# Side-chain substitutions in an antibody Fv directed at an HMA domain

A small, polar protein surface poses an awkward chemical problem: a binder must replace the water around its charged groups and exposed backbone, with little hydrophobic area to pay for the exchange. The site considered here, on an HMA (heavy-metal-associated) domain-containing protein, combined several carboxylates with glycine- and serine-rich loops and few large nonpolar side chains.

Target sequence: MSAQTDTPASVTTVYKVTGMSCGHCEGSVSGEISQIPGVTSVRAVASSGEVTVVSEAPLDDEAVRAAVDEAGFELAGKA

Starting Fv: VH: EVQLVQSGAEVKKPGASVKVSCKASGFTSTPLNIHWVRQRPGQGLEWIGWIFGRDGGTMFDPKFQGKARITVDASISTAYLELSRLRSDDTAVYYCSRNLGRYWGQGTLVTVSS VL: AVVMTQTPLSLPVTLGQPASISCKSSQSLALTDDINELNWFQQRPGQSPKRLIYLASRRDSGVPDRFSGSGSGTDFTLKISRVEAEDLGVYYCWQYRHLPFTFGQGTKLEIK

Predicted starting complex, target first:
Amino acid sequence: MSAQTDTPASVTTVYKVTGMSCGHCEGSVSGEISQIPGVTSVRAVASSGEVTVVSEAPLDDEAVRAAVDEAGFELAGKA
Amino acid sequence: EVQLVQSGAEVKKPGASVKVSCKASGFTSTPLNIHWVRQRPGQGLEWIGWIFGRDGGTMFDPKFQGKARITVDASISTAYLELSRLRSDDTAVYYCSRNLGRYWGQGTLVTVSS
Amino acid sequence: AVVMTQTPLSLPVTLGQPASISCKSSQSLALTDDINELNWFQQRPGQSPKRLIYLASRRDSGVPDRFSGSGSGTDFTLKISRVEAEDLGVYYCWQYRHLPFTFGQGTKLEIK
């Protein structure tokens, strides 16, 4: 019984971003991170500072930091 | 390489308005998340407000609500602070800042006197 | 609004001696257990503020290791282990956990 289709390989990484205090801040962060090659989805949650990134391969952490800096916030690290 | 450069000093009469600019360089996108900070002579730092939305989304400390307006012109990577109905106690240095205080402009002295 | 209370407001020091500045907030600044949204700034006479410490305890790039930040929740401390002449000026804490964001009153570090 093999009715299931294999899911494409993907990597989920959770980052901590500080300084987001509104829903619009979430959009700024997710917009910049979405521009990194290989990113397929980004979900930023201002109340916790968590930013969940799904990508085709592991991202360069410095690319993520640069995107967060470009958005005007501070990358605190990985969760 | 990242810089915030503010417009020059201003001298205004009571009742006038002033518009201070803050040009951001070293960023590739619209410089949102610009904060404005006031420092009156001999006084501490006071947060005025910030702009976080391309559509003009802003938030202010209540004491500046209706006094201050913050805008951005994306085409020239510049944020503005506008102060209206100036009074002598609006005399201060006004700073722009980004990335939670990582970058600061050089400050703009606004003097309000007759 | 969150009230940020700095003590002392004036701190006379002898060069080479330690200095300690307190910042207390009227509400918790914790985003998560280990992340507190509080920064420390230094302002030398006639200059723009400069960030020394972010996230309560992290030194900014190029900041000497004689500066350290500590604390969590509502109680925060900036320490200078050995004051140098270039350290004279005013120090501010700033919270960005709760809108409107607020500064402490400032602590003036000056020669005794």

Binder residues are marked HC (heavy chain) or LC (light chain), and residues without a prefix belong to the target. Numbering is sequential along each chain and follows no antibody scheme. All structures and effects on binding were computed with a model, and none was measured. Each candidate was made from, and compared with, the best design so far, called the reference.

## 1. HC Leu100Ser/LC Arg58Phe

In the starting design, HC Leu100 in CDR-H3 rested against Gly19, while LC Arg58 in CDR-L2 lay on Ala76 and hydrogen-bonded to its backbone. Replacing them with serine and phenylalanine was predicted to make little difference, and the reference was kept.

The serine only grazed Gly72, and the phenylalanine found no lasting partner. The salt bridge from HC Arg102 to Asp69 was also lost, but new hydrogen bonds from HC Asn33 to Ser28 and HC Asp55 to His24 may have compensated.

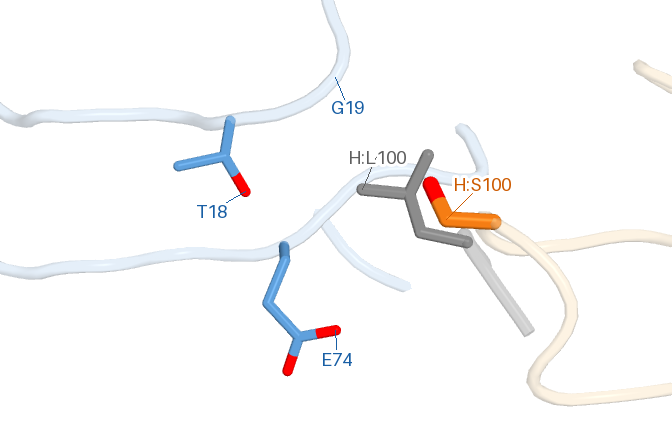
HC Leu100Ser near Thr18, Gly19 and Glu74, with the old side chain in gray, the new one in orange and target residues in blue. The close-ups each come from a single predicted structure, whose polar contacts are dashed; the text goes by what most predictions agree on, which may be fewer bonds.

## 2. LC Ile35Asn

LC Ile35, in CDR-L1, made only marginal contact with Thr18 and Ala76. With asparagine in its place, the candidate was predicted to bind far worse. No reliable complex was obtained, and such slight original contacts did not explain so large an effect.

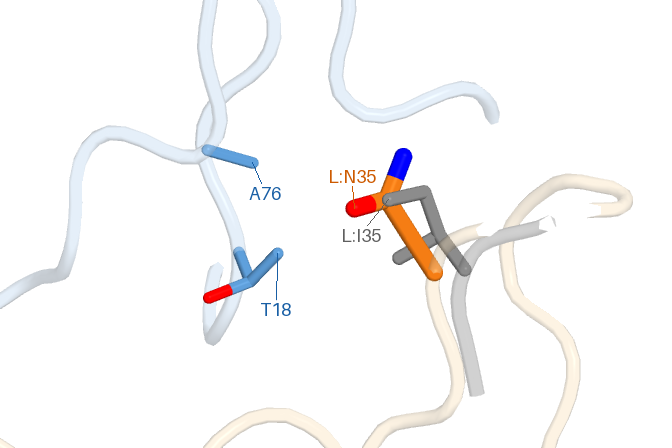
LC Ile35Asn beside target Thr18 and Ala76.

## 3. HC Arg98Gly

This substitution removed a CDR-H3 side chain that hydrogen-bonded to the backbone of Glu70. It was expected to hurt severely, and the Fv could no longer be placed with confidence. Besides giving up that bond, glycine may have loosened the base of the loop.

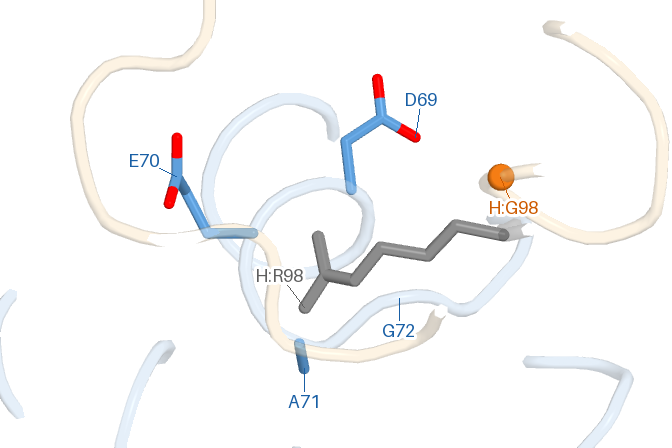
HC Arg98Gly with the target segment from Asp69 to Gly72.

## 4. HC Arg102Ser

HC Arg102, further along CDR-H3, formed a salt bridge with Asp69. Serine here was predicted to be very harmful. The binding geometry became uncertain, plausibly because a short, neutral side chain could neither reach the carboxylate nor balance its charge.

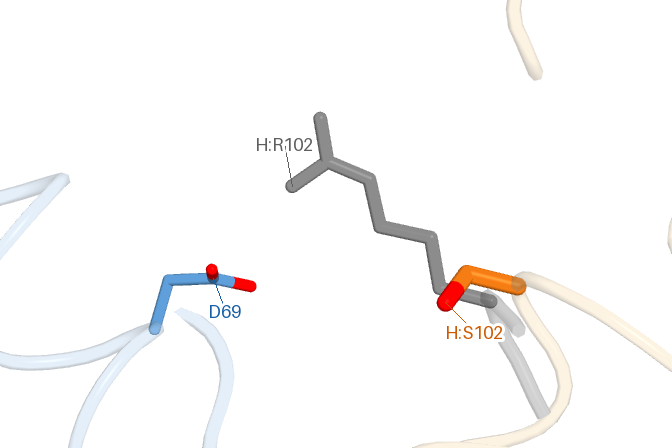
HC Arg102Ser and target Asp69.

## 5. HC Arg54Thr

In CDR-H2, HC Arg54 had no persistent contact with the target. Its replacement by threonine was predicted to be harmless but offered no clear gain, and it was not retained.

The threonine settled against Gly27 and Ser28, HC Phe52 reached Cys25, and HC Asp55 bonded to His24. Loss of the hydrogen bond between HC Ser29 and Glu32 may have offset these additions.

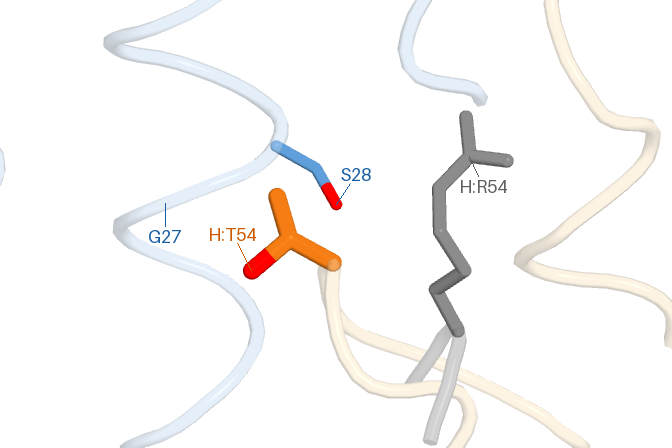
HC Arg54Thr near target Gly27 and Ser28, with the old binder superimposed on the new pose.

## 6. HC Arg102Glu/LC Leu55Tyr

Here the arginine paired with Asp69 became glutamate, and the CDR-L2 leucine lying on Thr18 and Ala76 became tyrosine. The pair was expected to hurt binding greatly, and it yielded no dependable structure.

Repulsion from Asp69 would fit the result for serine at HC position 102. The tyrosine was never examined alone, so its share remained unknown.

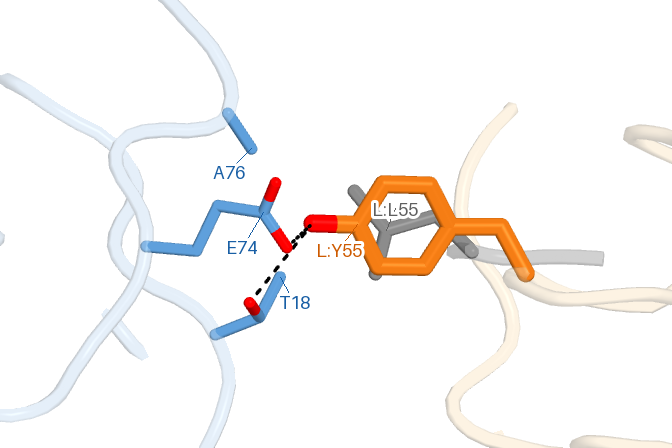
LC Leu55Tyr among target Thr18, Glu74 and Ala76.

## 7. LC Tyr54Glu

The framework residue LC Tyr54 leaned against Glu74. The candidate carrying glutamate there was predicted to bind worse.

The new carboxylate sat close to that of Glu74, making charge repulsion the likely cause. HC Leu100 moved onto Glu74, and LC Arg58 exchanged its packing on Ala76 for a bond to the Leu75 backbone, apparently without making up the deficit.

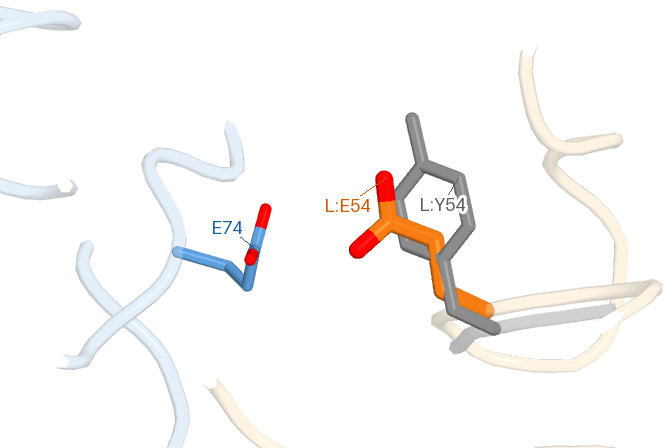
LC Tyr54Glu next to target Glu74.

## 8. HC Phe27Tyr

Tyrosine added a hydroxyl to the CDR-H1 ring that lay against Glu70. Predicted binding was essentially unchanged, so phenylalanine stayed. The new ring kept the same contact, suggesting that the hydroxyl was accommodated but had little to do.

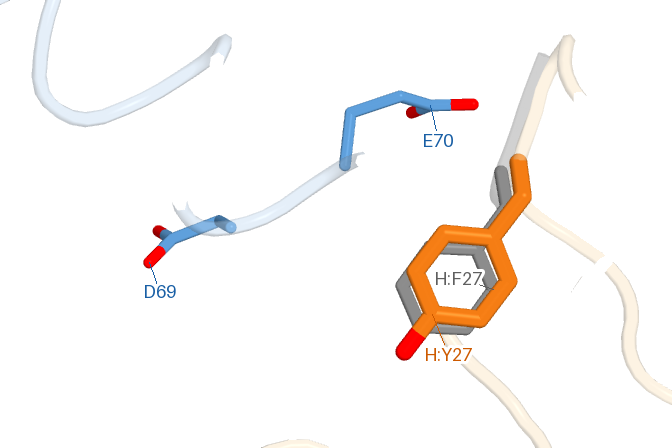
HC Phe27Tyr alongside target Asp69 and Glu70.

## 9. HC Phe27Val/Asn33Asp

Two CDR-H1 residues changed together: the phenylalanine on Glu70, and the asparagine that touched Phe73 and hydrogen-bonded to the Ala71 backbone. This combination was predicted to be highly harmful, leaving the starting design as the reference.

The complex could not be modelled confidently. Aspartate cannot donate a hydrogen bond to a backbone carbonyl and would bring negative charge to an acidic surface, while valine offers less packing area than a ring. Either could have been responsible.

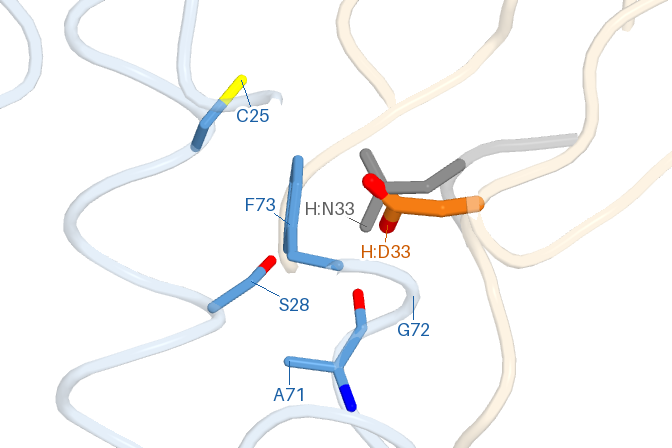
HC Asn33Asp with target Cys25, Ser28, Ala71, Gly72 and Phe73.

## 10. HC Arg54His

Histidine replaced the CDR-H2 arginine that lacked a stable partner. This candidate was predicted to bind better and became the reference.

The imidazole lay against His24, Gly27 and Ser28 and hydrogen-bonded to Ser28. HC Asn33 also bonded to Ser28, although it and HC Asn99 lost their contacts with Phe73. HC Phe52 and HC Asp55 made the same gains as with threonine, so histidine's advantage probably lay in its reach to His24 and the bonding around Ser28.

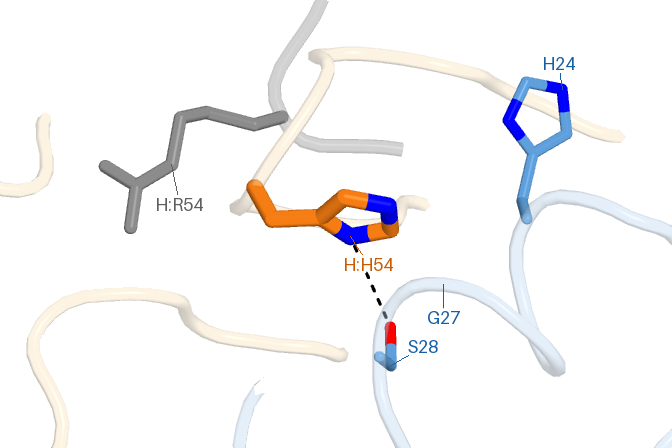
HC Arg54His against target His24, Gly27 and Ser28.

## 11. HC Asn99Gly

In the new reference, HC Asn99 of CDR-H3 hydrogen-bonded to the Asp69 backbone and covered Gly72. Reducing it to glycine was expected to hurt.

Only faint contacts with Gly72 and Glu74 remained at this position. HC Leu100 reached Phe73 and HC Tyr103 bonded to Asp69, but HC Arg102 came near the like-charged Arg65. Both the missing amide and this rearrangement may have contributed.

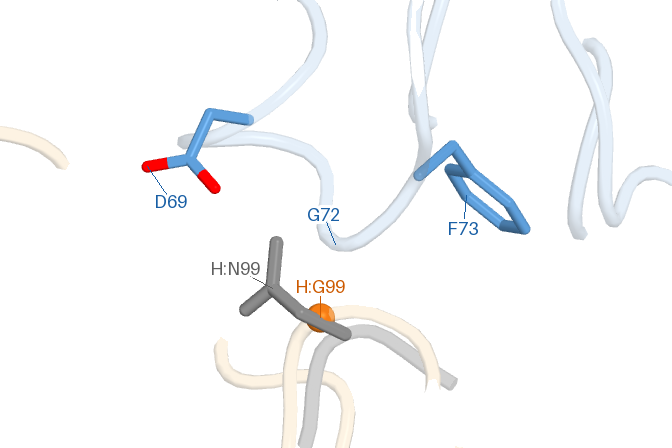
HC Asn99Gly near target Asp69, Gly72 and Phe73.

## 12. LC Glu37Leu

LC Glu37, in CDR-L1, contacted Thr18 and accepted a hydrogen bond from the Gly19 backbone. The leucine variant was predicted to bind much worse. It preserved the Thr18 contact but apparently supplied nothing in place of the interaction with Gly19.

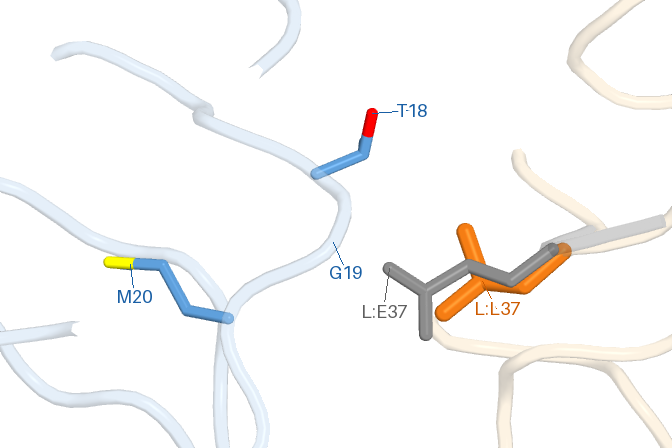
LC Glu37Leu beside target Thr18, Gly19 and Met20.

## 13. HC Gly101Leu/LC Ile35Asn

Leucine replaced a CDR-H3 glycine with no regular target contact, and asparagine replaced LC Ile35, which now rested on Lys16. Together they were predicted to be helpful, and both were carried forward.

The leucine still made no consistent contact, and the asparagine merely brushed Lys16 and Ala76. The gains lay elsewhere, in hydrogen bonds from HC Thr30 to Glu32 and HC Asn99 to Asp69, which suggested an indirect effect on loop shape or docking angle. LC Ile35Asn alone had been strongly unfavorable in candidate 2, but that design also lacked HC His54, so neither substitution could be given the credit.

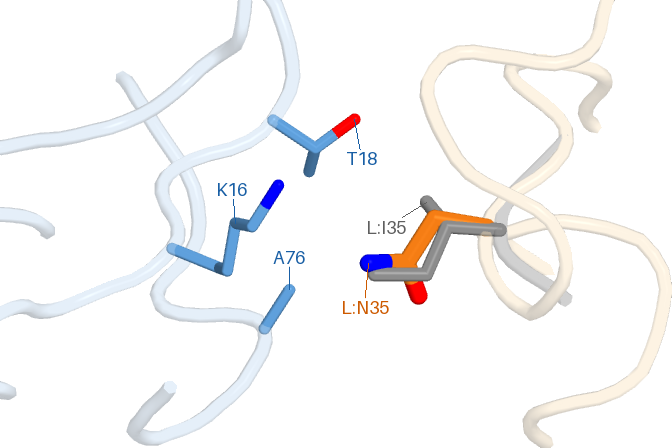
LC Ile35Asn with target Lys16, Thr18 and Ala76.

## 14. LC Arg97Leu

LC Arg97 of CDR-L3 scarcely reached Ser47. Leucine was predicted to be neutral here and was not adopted.

It did not engage the target in any sustained way, consistent with a peripheral position. In the heavy chain, the hydrogen bond to Glu32 passed from HC Thr30 to HC Ser29.

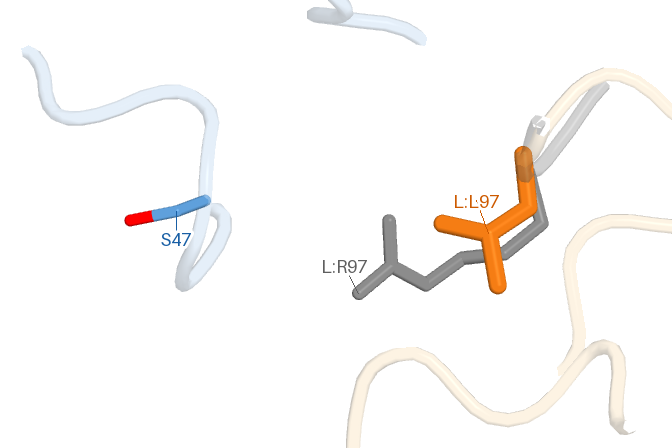
LC Arg97Leu and target Ser47.

## 15. HC Asn33Ser/LC Arg58Ile

HC Asn33 bridged Ser28 and the Ala71 backbone through hydrogen bonds, while LC Arg58 both bonded to and lay against Ala76. Shortening them to serine and isoleucine was expected to hurt badly.

The serine kept only a glancing contact with Ala71, the isoleucine disengaged, and the bonds gained in candidate 13 disappeared. Since loss of LC Arg58 had been tolerated in candidate 1, HC Asn33 was the likelier source of the penalty, although neither was changed in isolation.

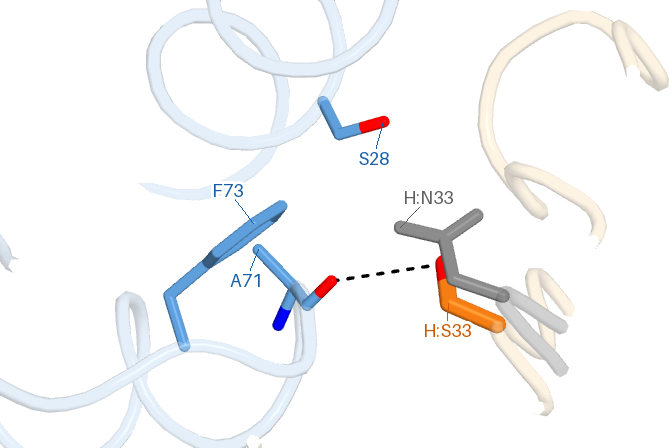
HC Asn33Ser among target Ser28, Ala71 and Phe73.

## 16. LC Thr32Asp

LC Thr32, in CDR-L1, lay just within reach of Lys16 and Ser48. Aspartate at this position was expected to help, and the candidate became the reference.

The carboxylate formed a salt bridge with Lys16. LC Leu31 extended its packing to Lys16 and Gly49, and LC Arg97 bonded to the Ser47 backbone, although HC Thr30 lost its bond to Glu32. Pairing with a basic residue on this largely acidic site probably secured the light-chain edge of the interface.

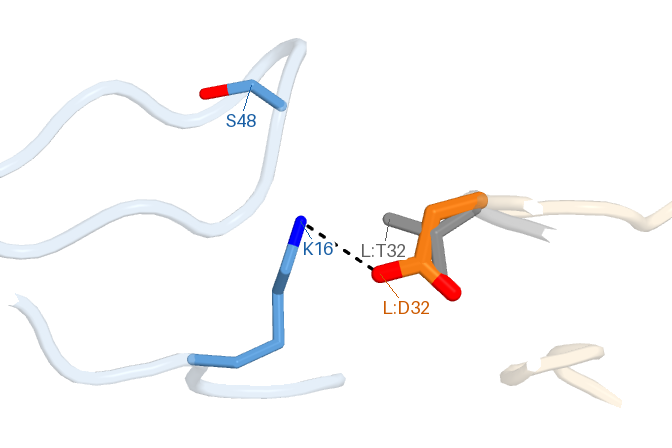
LC Thr32Asp near target Lys16 and Ser48.

## 17. HC Thr30Gly

By this stage HC Thr30, in CDR-H1, had no enduring target contact. Glycine left predicted binding about the same, and the reference stood.

Its backbone hydrogen-bonded to Glu70 and HC Pro31 met Glu32 and Ala71, while HC His54 lost touch with Gly27. The loop seemed to have traded one comparable arrangement for another.

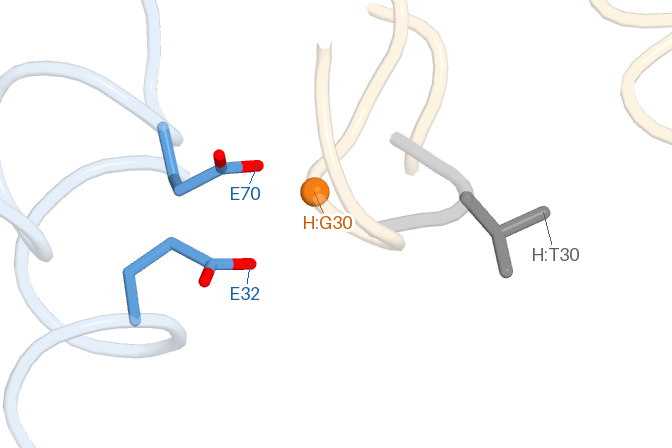
HC Thr30Gly near target Glu32 and Glu70, with the old binder overlaid on the new pose.

## 18. LC Glu37Phe

LC Glu37 now hydrogen-bonded to both Thr18 and the Gly19 backbone. Substitution by phenylalanine was predicted to be harmless, with no advantage that would displace the reference.

The ring covered Thr18 and Gly19, and LC Asn35 gained contact with Thr18, while HC Leu100 and LC Leu31 lost some packing. Unlike leucine, phenylalanine still engaged Gly19, so flat packing may have stood in for the hydrogen bond. The two substitutions were, however, made in different references.

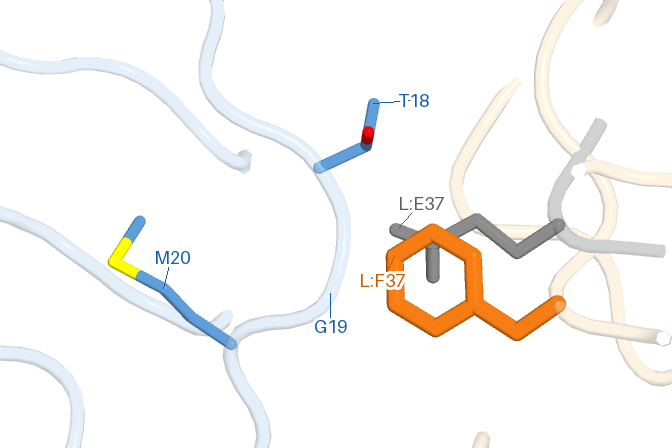
LC Glu37Phe beside target Thr18, Gly19 and Met20.

## The resulting design and the preferences of the site

The best design was candidate 16, which carried HC Arg54His/Gly101Leu and LC Thr32Asp/Ile35Asn. It was predicted to bind far better than the starting Fv, and its interface was modelled with confidence.

Final Fv: VH: EVQLVQSGAEVKKPGASVKVSCKASGFTSTPLNIHWVRQRPGQGLEWIGWIFGHDGGTMFDPKFQGKARITVDASISTAYLELSRLRSDDTAVYYCSRNLLRYWGQGTLVTVSS VL: AVVMTQTPLSLPVTLGQPASISCKSSQSLALDDDNNELNWFQQRPGQSPKRLIYLASRRDSGVPDRFSGSGSGTDFTLKISRVEAEDLGVYYCWQYRHLPFTFGQGTKLEIK

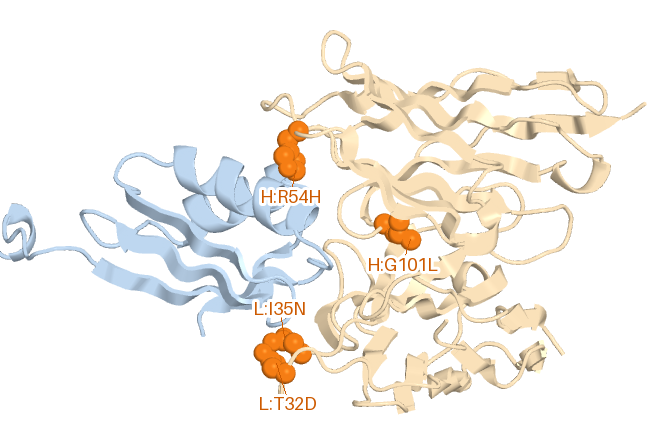
The whole final complex, with the target in pale blue, the binder in pale orange and side chains that differ from the start as orange spheres.

Along the stretch from Asp69 to Gly72, the predictions favored positive charge and hydrogen-bond donors: HC Arg98, HC Asn99 and, on evidence from paired substitutions only, HC Asn33. They also favored arginine at HC position 102, although its salt bridge was absent from the final model. Against the helix bearing His24 and Ser28, they preferred histidine at HC position 54, where it could both pack and hydrogen-bond. HC Trp50 and HC Phe52 supplied aromatic packing nearby but were never varied.

In the light chain, the predictions favored a carboxylate at position 32 opposite Lys16, and a residue at position 37 that engaged Gly19, whether glutamate or phenylalanine. LC Asn35 was supported only in the company of HC Leu101 and HC His54. The changes to avoid were glycine at HC positions 98 and 99, leucine at LC position 37, and new negative charge facing Glu74 or, probably, Asp69. Every predicted improvement came from positions that had begun with little or no target contact.